# Mutations in a minibinder against Paenibacillaceae CheW

The starting design was a 91-residue minibinder that rested its second and third helices against the chemotaxis protein CheW from Paenibacillaceae. Every structure and reported effect here comes from prediction rather than measurement.

Target sequence: MAADTKTIVFSIGTEEYGIEVEHVKTIERMMPMTRVPKTPPFVKGVVNLRGVVVPVIHLASRFGLPENEPTENSRIVMVSVGDLEVGFIVDSANDVIDVNADRIEEPPEVVGGIRAKYLRGIAKVGENRLLVMLNLSEVLNKSEIIQLEQMED

Starting binder sequence: HSPENYSPSIKEKMKQVEDIFKEYLKLSEETDDEEEFLELKYELWSKMMDVYLEYKEENKANPDEDEILDFLNMILSYNQQVLDLGKRKFQ

A model of the two together, with the target as the first chain:
């Protein structure tokens, strides 16, 4: 049965989030960024990832949450959204788990200050462990995707 | 840090994943049926992640975060190669 999905687990603050692994290209340490003027505040700039210019956003800022100071555990999760490659700055990202789609429940309208439209749902992945599953297609709207595509090389 | 400084534990696991990947890449290249290709892709991912999780369990008492990240990224890279192959074959 192909109901289980391998999921990259990342954190923002004390909350754990999930992205299906098929959308994740790599997980990088923080690296120098070049700021790009006239972009939304959640867009932190671009990075040079082995010769490829990739736009980077701060996921907490995208969700309207406070940005934590970077630590040695901070990561850039490089994902694909359609043809766009984009990096998400998160507070940590080093776990992978199986998530059963049947155990993903619809979120309330707001979960931890984050609007439900950004979320696929809430998964119970352990006795006292909940995972906030992202709806990757809704994290960025069409105009934002177009703007970010213009930033890649 | 430098790959030659990897512990024997992770080197063994990385070799296992490399062997799994080579087997499945060959099968995926030979497959003309998209549904079978997707099944191979899922099986590959599951097998590689099982080895990765086994490595993490065996080293949970004294984890090396650099090795863990490198191993995960190796698996992600292999997964991306199969995804790219699927795009070339069926798109």
């Amino acid at each position: 049965m192909a109901a289980d999905t391998k999921t990259i687990v990342f954190s923002i603050g004390t909350e754990e989030y999930g992205i299906e692994v098929e959308h994740v290209k790599t997980i990088e340490r923080m690296m120098p960024m070049t700021r790009v003027p006239k972009t939304p505040p959640f867009v932190k700039g671009v990075v040079n990832l082995r010769g490829v210019v990739v736009p980077v956003i701060h996921l907490a800022s995208r969700f309207g949450l406070p940005e934590n100071e970077p630590t040695e555990n901070s990561r850039i999760v490089m994902v694909s959204v359609g043809d766009l490659e984009v990096g998400f700055i998160v507070d940590s990202a080093n776990d992978v788990i199986d998530v059963n789609a049947d155990r993903i429940e619809e979120p309330p309208e707001v979960v931890g200050g984050i609007r439900a439209k950004y979320l696929r749902g809430i998964a119970k992945v352990g006795e006292n462990r909940l995972l906030v599953m992202l709806n990757l297609s809704e994290v960025l709207n069409k105009s934002e995707i177009i703007q970010l595509e213009q930033m890649e090389d | 840090h430098s790959p030659e400084n990897y512990s024997p534990s992770i080197k063994e696991k990385m070799k296992q994943v490399e062997d799994i990947f080579k087997e499945y890449l060959k099968l995926s290249e030979e497959t003309d049926d998209e549904e079978e290709f997707l099944e191979l892709k899922y099986e590959l991912w599951s097998k590689m992640m099982d080895v990765y999780l086994e490595y993490k369990e065996e080293n949970k008492a004294n984890p090396d975060e650099d090795e863990i990240l490198d191993f995960l990224n190796m698996i992600l890279s292999y997964n991306q190669q199969v995804l790219d192959l699927g795009k070339r074959k069926f798109q």

On binder helix 2, W45 packed against target K6 and V21, and M49 against target V96. Binder K56 formed a salt bridge with target D95 and a hydrogen bond to the backbone of target N94. On helix 3, D66 paired with target R29, L69 lay against target I27 and R29, and L72 met target V96. Binder N73 hydrogen-bonded to the backbone of target I27, L76 covered the target strand from K25 to I27, and Q80 rested on target K25.

A script chose the mutations. Each was made in the binder and compared with the incumbent, the best design up to that point.

Design 1. Y42→D replaced a helix 2 tyrosine that only grazed target D4. Relative to the starting design, it was predicted to strengthen the association with the target. The aspartate formed a salt bridge with target K6, so the gain probably came from exchanging a little-used ring for a charge that complemented the lysine. Elsewhere, binder E65 gained a hydrogen bond to target N94, while binder K56 lost its bond to that residue's backbone. This design became the incumbent.

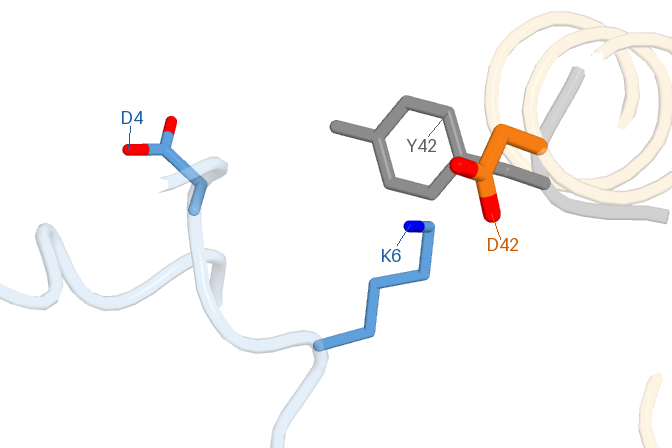
Y42→D beside target D4 and K6, with the old side chain in gray, the new one in orange and target residues in blue. Each close-up shows one of several predicted models, with close polar atoms joined by dashes; the discussion ignores those that don't recur across predictions.

Design 2. W45→F shrank the helix 2 aromatic that packed against target K6 and V21. Its predicted effect on binding was a probable wash. Phenylalanine reached the same residues, and binder K56 recovered its bond to the backbone of target N94. In this setting, the smaller ring seemed enough to cover the valine and the lysine's hydrocarbon stem. The incumbent stayed.

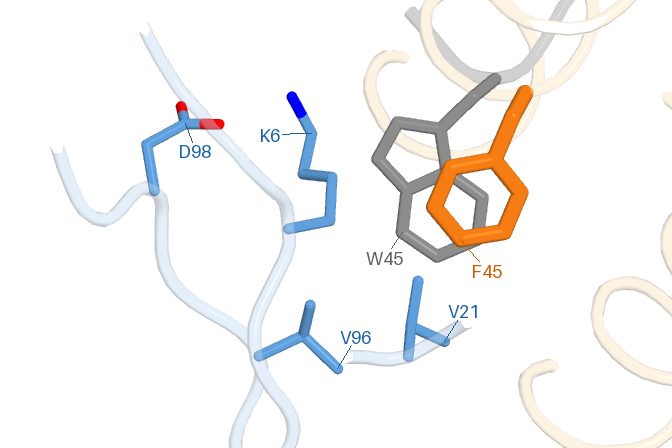
W45→F with target K6, V21, V96 and D98.

Design 3. L76→Q put a polar amide in place of the helix 3 leucine that lay against target I27. What this variant did to predicted binding was reduce it sharply. The glutamine hydrogen-bonded to the backbone of target V24 but no longer packed on I27. That bond was probably poor compensation for losing a nonpolar contact in the middle of the interface. The mutation was dropped.

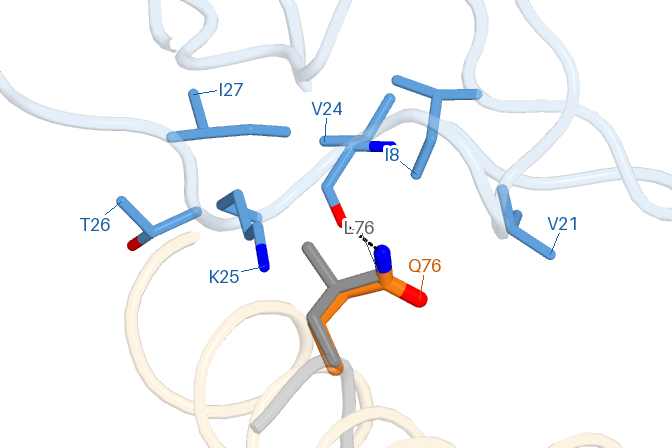
L76→Q among target I8, V21 and V24 through I27.

Design 4. L76→K gave the same position, facing target I27, a long and positively charged side chain. The variant showed far poorer predicted binding. No reliable pose emerged, so the lysine's contacts could not be described. Taken with the glutamine result, this suggested that the site needed a hydrophobic residue, since polar and charged groups are costly to remove from water. L76 was retained.

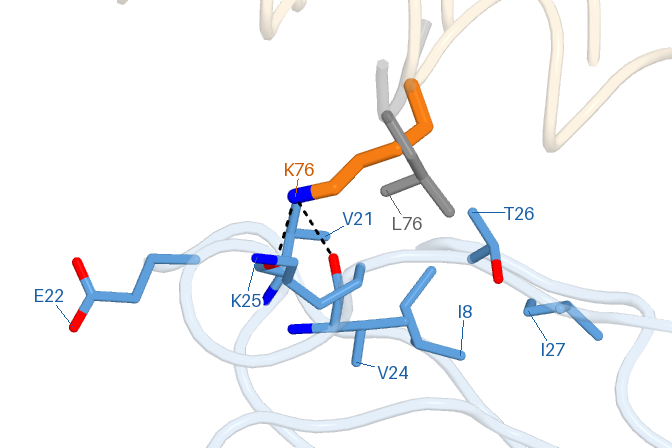
L76→K with target I8, V21, E22 and V24 through I27.

Design 5. N79→S shortened a helix 3 asparagine that brushed target V21 and E22. With this mutation, the binder was expected to bind the target much as before. Serine made no consistent contact with the target, which implied that the asparagine had contributed little. The incumbent was unchanged.

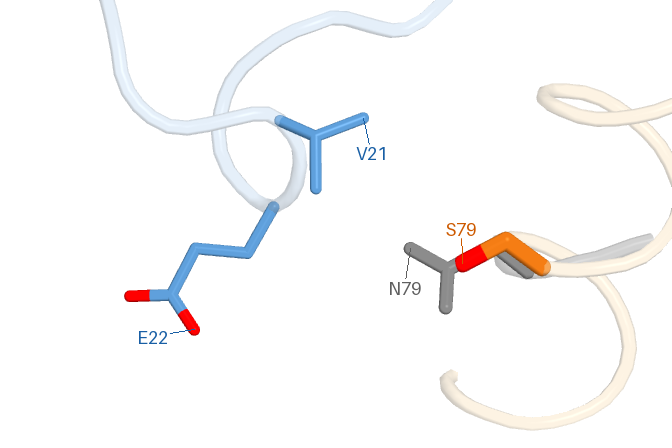
N79→S opposite target V21 and E22.

Design 6. N79→F placed a large aromatic ring at that same position near target V21 and E22. Relative to the incumbent, it strengthened the predicted association. The ring packed against both helical residues, probably covering surface that asparagine and serine were too small to use. Binder Q80 also gained a hydrogen bond to the backbone of target E22. Against this, binder L69 lost its packing on target R29 and R75, and binder K41 came close to the like charge of target K6. The new incumbent carried Y42→D + N79→F.

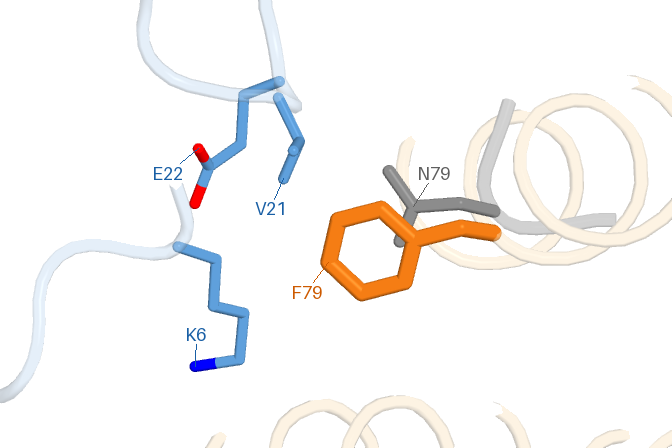
N79→F with target K6, V21 and E22.

Design 7. W45→F was tried on this incumbent, where the tryptophan touched target V96 as well as K6 and V21. The prediction was a probable impairment. Phenylalanine kept K6 and V21 but did not reach V96. The salt bridge from binder D42 to target K6 disappeared too, although so did the unfavorable approach of binder K41. The larger ring apparently mattered once it spanned more of the target, which would explain why the same mutation had been neutral in design 2. W45 stayed.

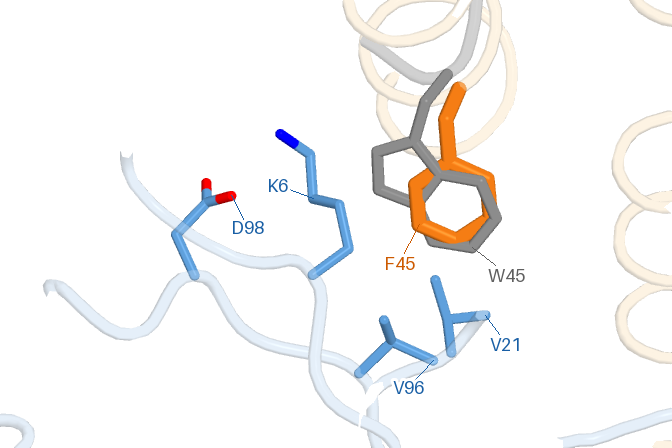
W45→F in the F79 background, with target K6, V21, V96 and D98.

Design 8. L69→F enlarged a helix 3 leucine that packed on target I27. In the prediction, this greatly reduced binding. The phenylalanine touched I27 along with target E28, R29 and R75, and binder K41 no longer sat near target K6. These contacts did not explain the loss, though a rigid ring may have fitted poorly among the charged side chains. Touching more of the target was evidently no guarantee of a better design, and the leucine was kept.

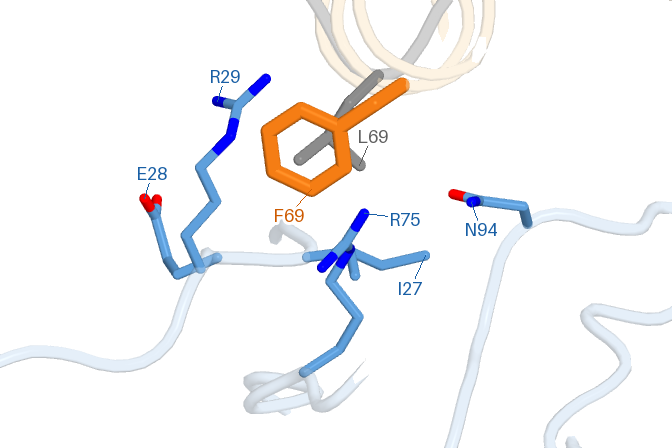
L69→F among target I27, E28, R29, R75 and N94.

Design 9. D42→V exchanged the aspartate paired with target K6 for a small nonpolar residue. The variant showed poorer computed binding. Valine found no lasting contact, and binder W45 lost its packing on target V96. Binder K41 moved from near target K6 into a salt bridge with target E22, and binder L69 regained target R29, but these changes did not make up the difference. The lost pairing with K6 was a likely cause, perhaps along with the reduced tryptophan packing. D42 remained.

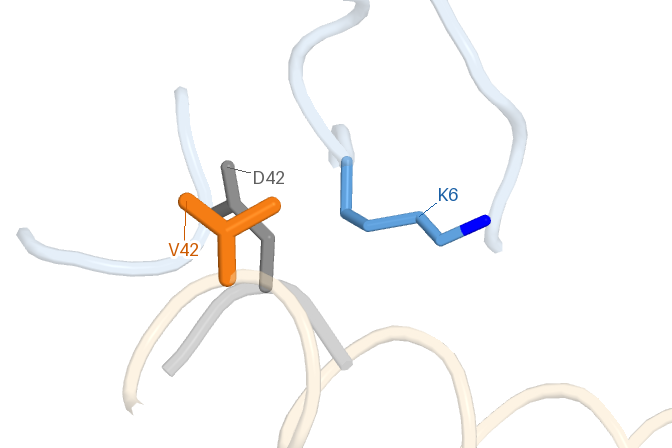
D42→V near target K6.

Design 10. M49→Q swapped the helix 2 methionine lying on target V96 for a polar residue of similar length. With it, the binder was predicted to bind the target more avidly. Glutamine still packed on V96 and added a hydrogen bond to target D98, so it probably suited a spot where a nonpolar side chain neighbored an acidic one.

The surrounding contacts shifted as well. Binder W45 gained target I8, while binder L72 lost target V96. Binder K41 left target K6 to pair with target E22, and binder D42 gave up its bridge to K6 and sat near the like charge of E22. The incumbent now carried Y42→D + N79→F + M49→Q.

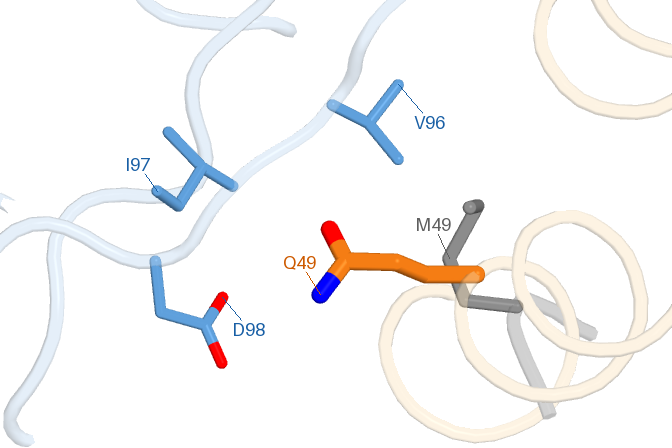
M49→Q alongside target V96, I97 and D98.

Design 11. K56→L removed the helix 2 lysine that bridged to target D95 and bonded to the backbone of target N94. Relative to the incumbent, it did not appreciably alter the predicted association. Leucine only skimmed N94. Binder E65 also lost its hydrogen bond to that residue, and binder D70 lost a salt bridge to target R29. These polar contacts may have been worth little because water competes well for such groups. The mutation was not kept.

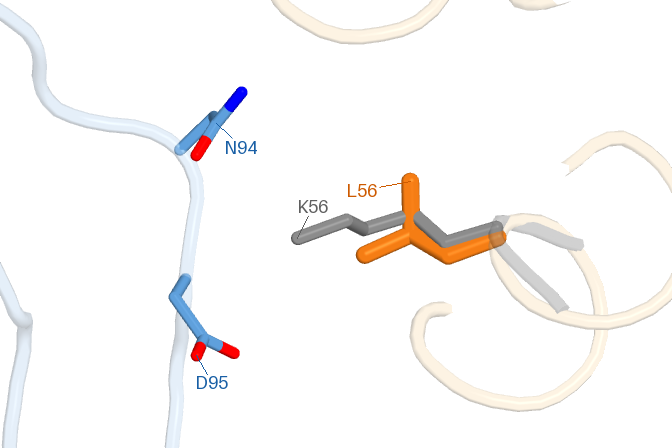
K56→L next to target N94 and D95.

Design 12. Q80→R replaced a helix 3 glutamine that hydrogen-bonded to the backbone of target E22 and V24, and both bonded to and packed on target K25. The computed outcome was a probable wash. Arginine retained only the backbone bond to V24. The contacts did not explain why the other losses cost so little. The incumbent stood.

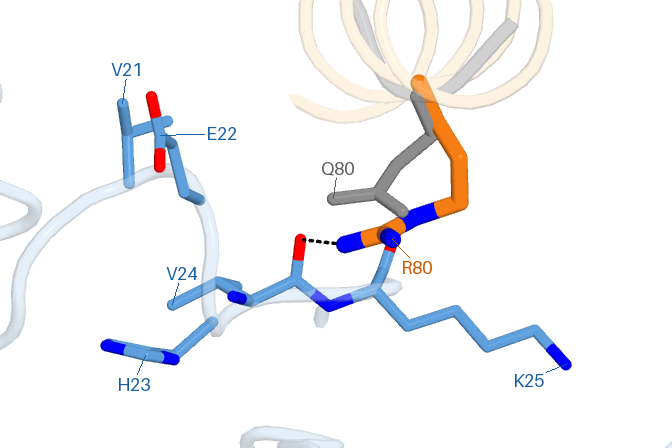
Q80→R with target residues V21 through K25.

Design 13. E65→M made a nonpolar residue of the helix 3 glutamate that hydrogen-bonded to target N94. It did essentially nothing to predicted binding. Methionine made only glancing contact with target N73, R75 and N94, while binder K56 picked up a hydrogen bond to N94. The glutamate's bond was apparently dispensable or readily replaced. E65 stayed.

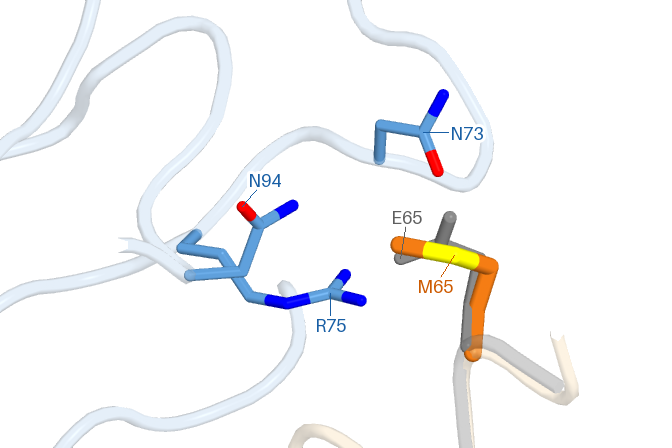
E65→M near target N73, R75 and N94.

Design 14. D42→F put an aromatic ring in place of the aspartate, which in this incumbent sat near the negative charge of target E22. The variant showed about the same predicted binding. Phenylalanine packed on target K6. Unlike in design 9, the aspartate had no salt bridge to lose, which probably made it easier to replace. Removing the like-charge pairing brought no clear gain either, and D42 was retained.

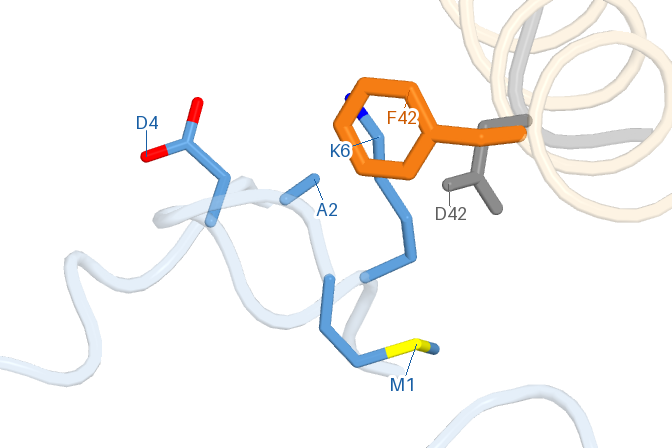
D42→F with target M1, A2, D4 and K6.

Design 15. L83→I changed the branching of a helix 3 residue that packed on target E22. With this mutation, the binder was expected to hold the target much as before. Isoleucine kept the contact, suggesting that either shape could lie along the glutamate. Binder Q80 lost its hydrogen bonds to target K25 and the backbone of target V24, again at no evident cost. The incumbent was kept.

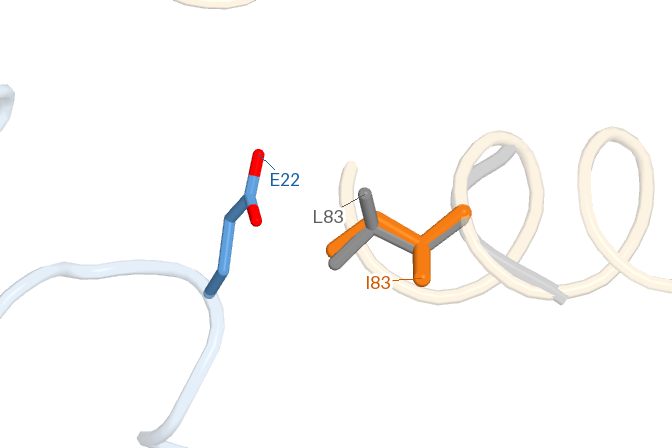
L83→I against target E22.

Design 16. K56→R kept the positive charge at the position that contacted target D95 and the backbone of target N94. Relative to the incumbent, it left the predicted association essentially unaltered. Arginine kept the backbone bond and packed on N94 but made no bridge to D95. As with leucine, the contacts from binder E65 to target N94 and from binder D70 to target R29 were lost, reinforcing the inference that these polar pairs added little. K56 remained.

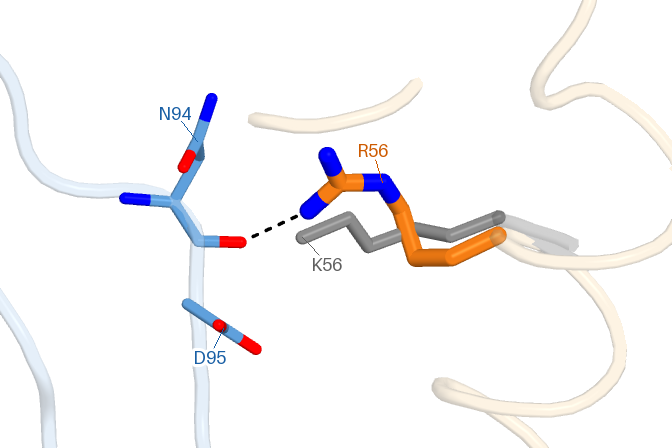
K56→R beside target N94 and D95.

Design 17. F79→Y added a hydroxyl to the ring packed against target V21 and E22. For predicted binding, it was a probable wash. Tyrosine covered the same residues, while target E22 lost both its salt bridge with binder K41 and its like-charge neighbor, binder D42. The ring seemed to be the useful feature, with or without the hydroxyl. The incumbent did not change.

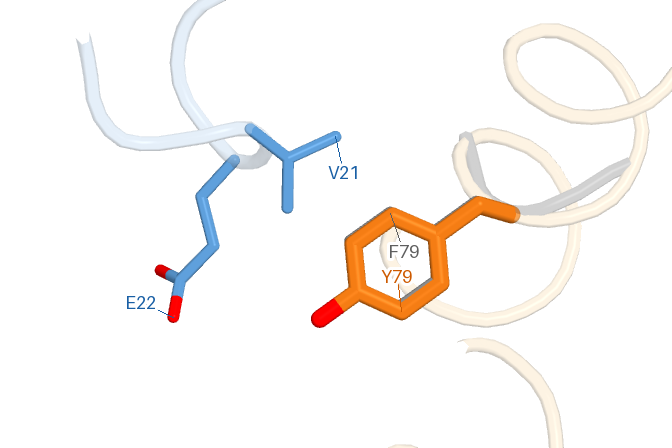
F79→Y against target V21 and E22.

The best design overall was design 10, carrying Y42→D + N79→F + M49→Q. It was predicted to bind far better than the starting design, and its interface was modelled with confidence.

Final binder sequence: HSPENYSPSIKEKMKQVEDIFKEYLKLSEETDDEEEFLELKDELWSKMQDVYLEYKEENKANPDEDEILDFLNMILSYFQQVLDLGKRKFQ

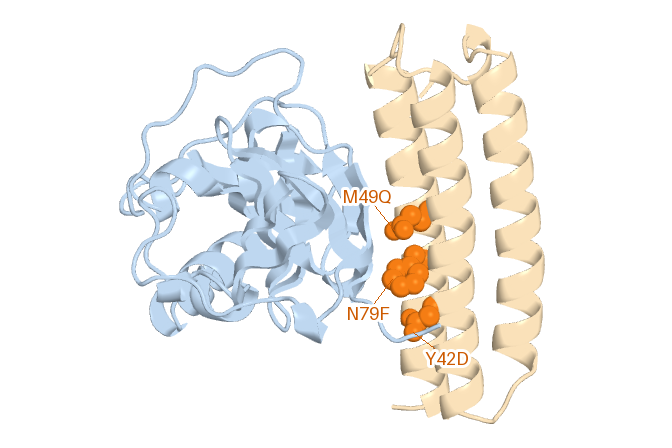
The whole final complex, with the target in pale blue, the binder in pale orange and side chains that differ from the start as orange spheres.

The predictions favored a binder that covered the target's nonpolar surface with well-fitted side chains. On binder helix 3, they favored leucine at 76, over target I8, V24 and I27, leucine at 69, beside target I27, and an aromatic ring at 79, over target V21 and E22. On helix 2, they favored tryptophan at 45, across target K6, I8 and V21, and glutamine at 49, which could both pack on target V96 and bond to target D98. Aspartate at 42 appeared helpful while it paired with target K6, but phenylalanine did as well once that pairing was gone.

Binder positions 56, 65, 80 and 83 tolerated the substitutions tried, without gaining from them. The changes to avoid, by these predictions, were above all a polar or charged residue at 76 and a bulky ring at 69. Valine at 42 and a smaller ring at 45 were also disfavored where they cost existing contacts with the target.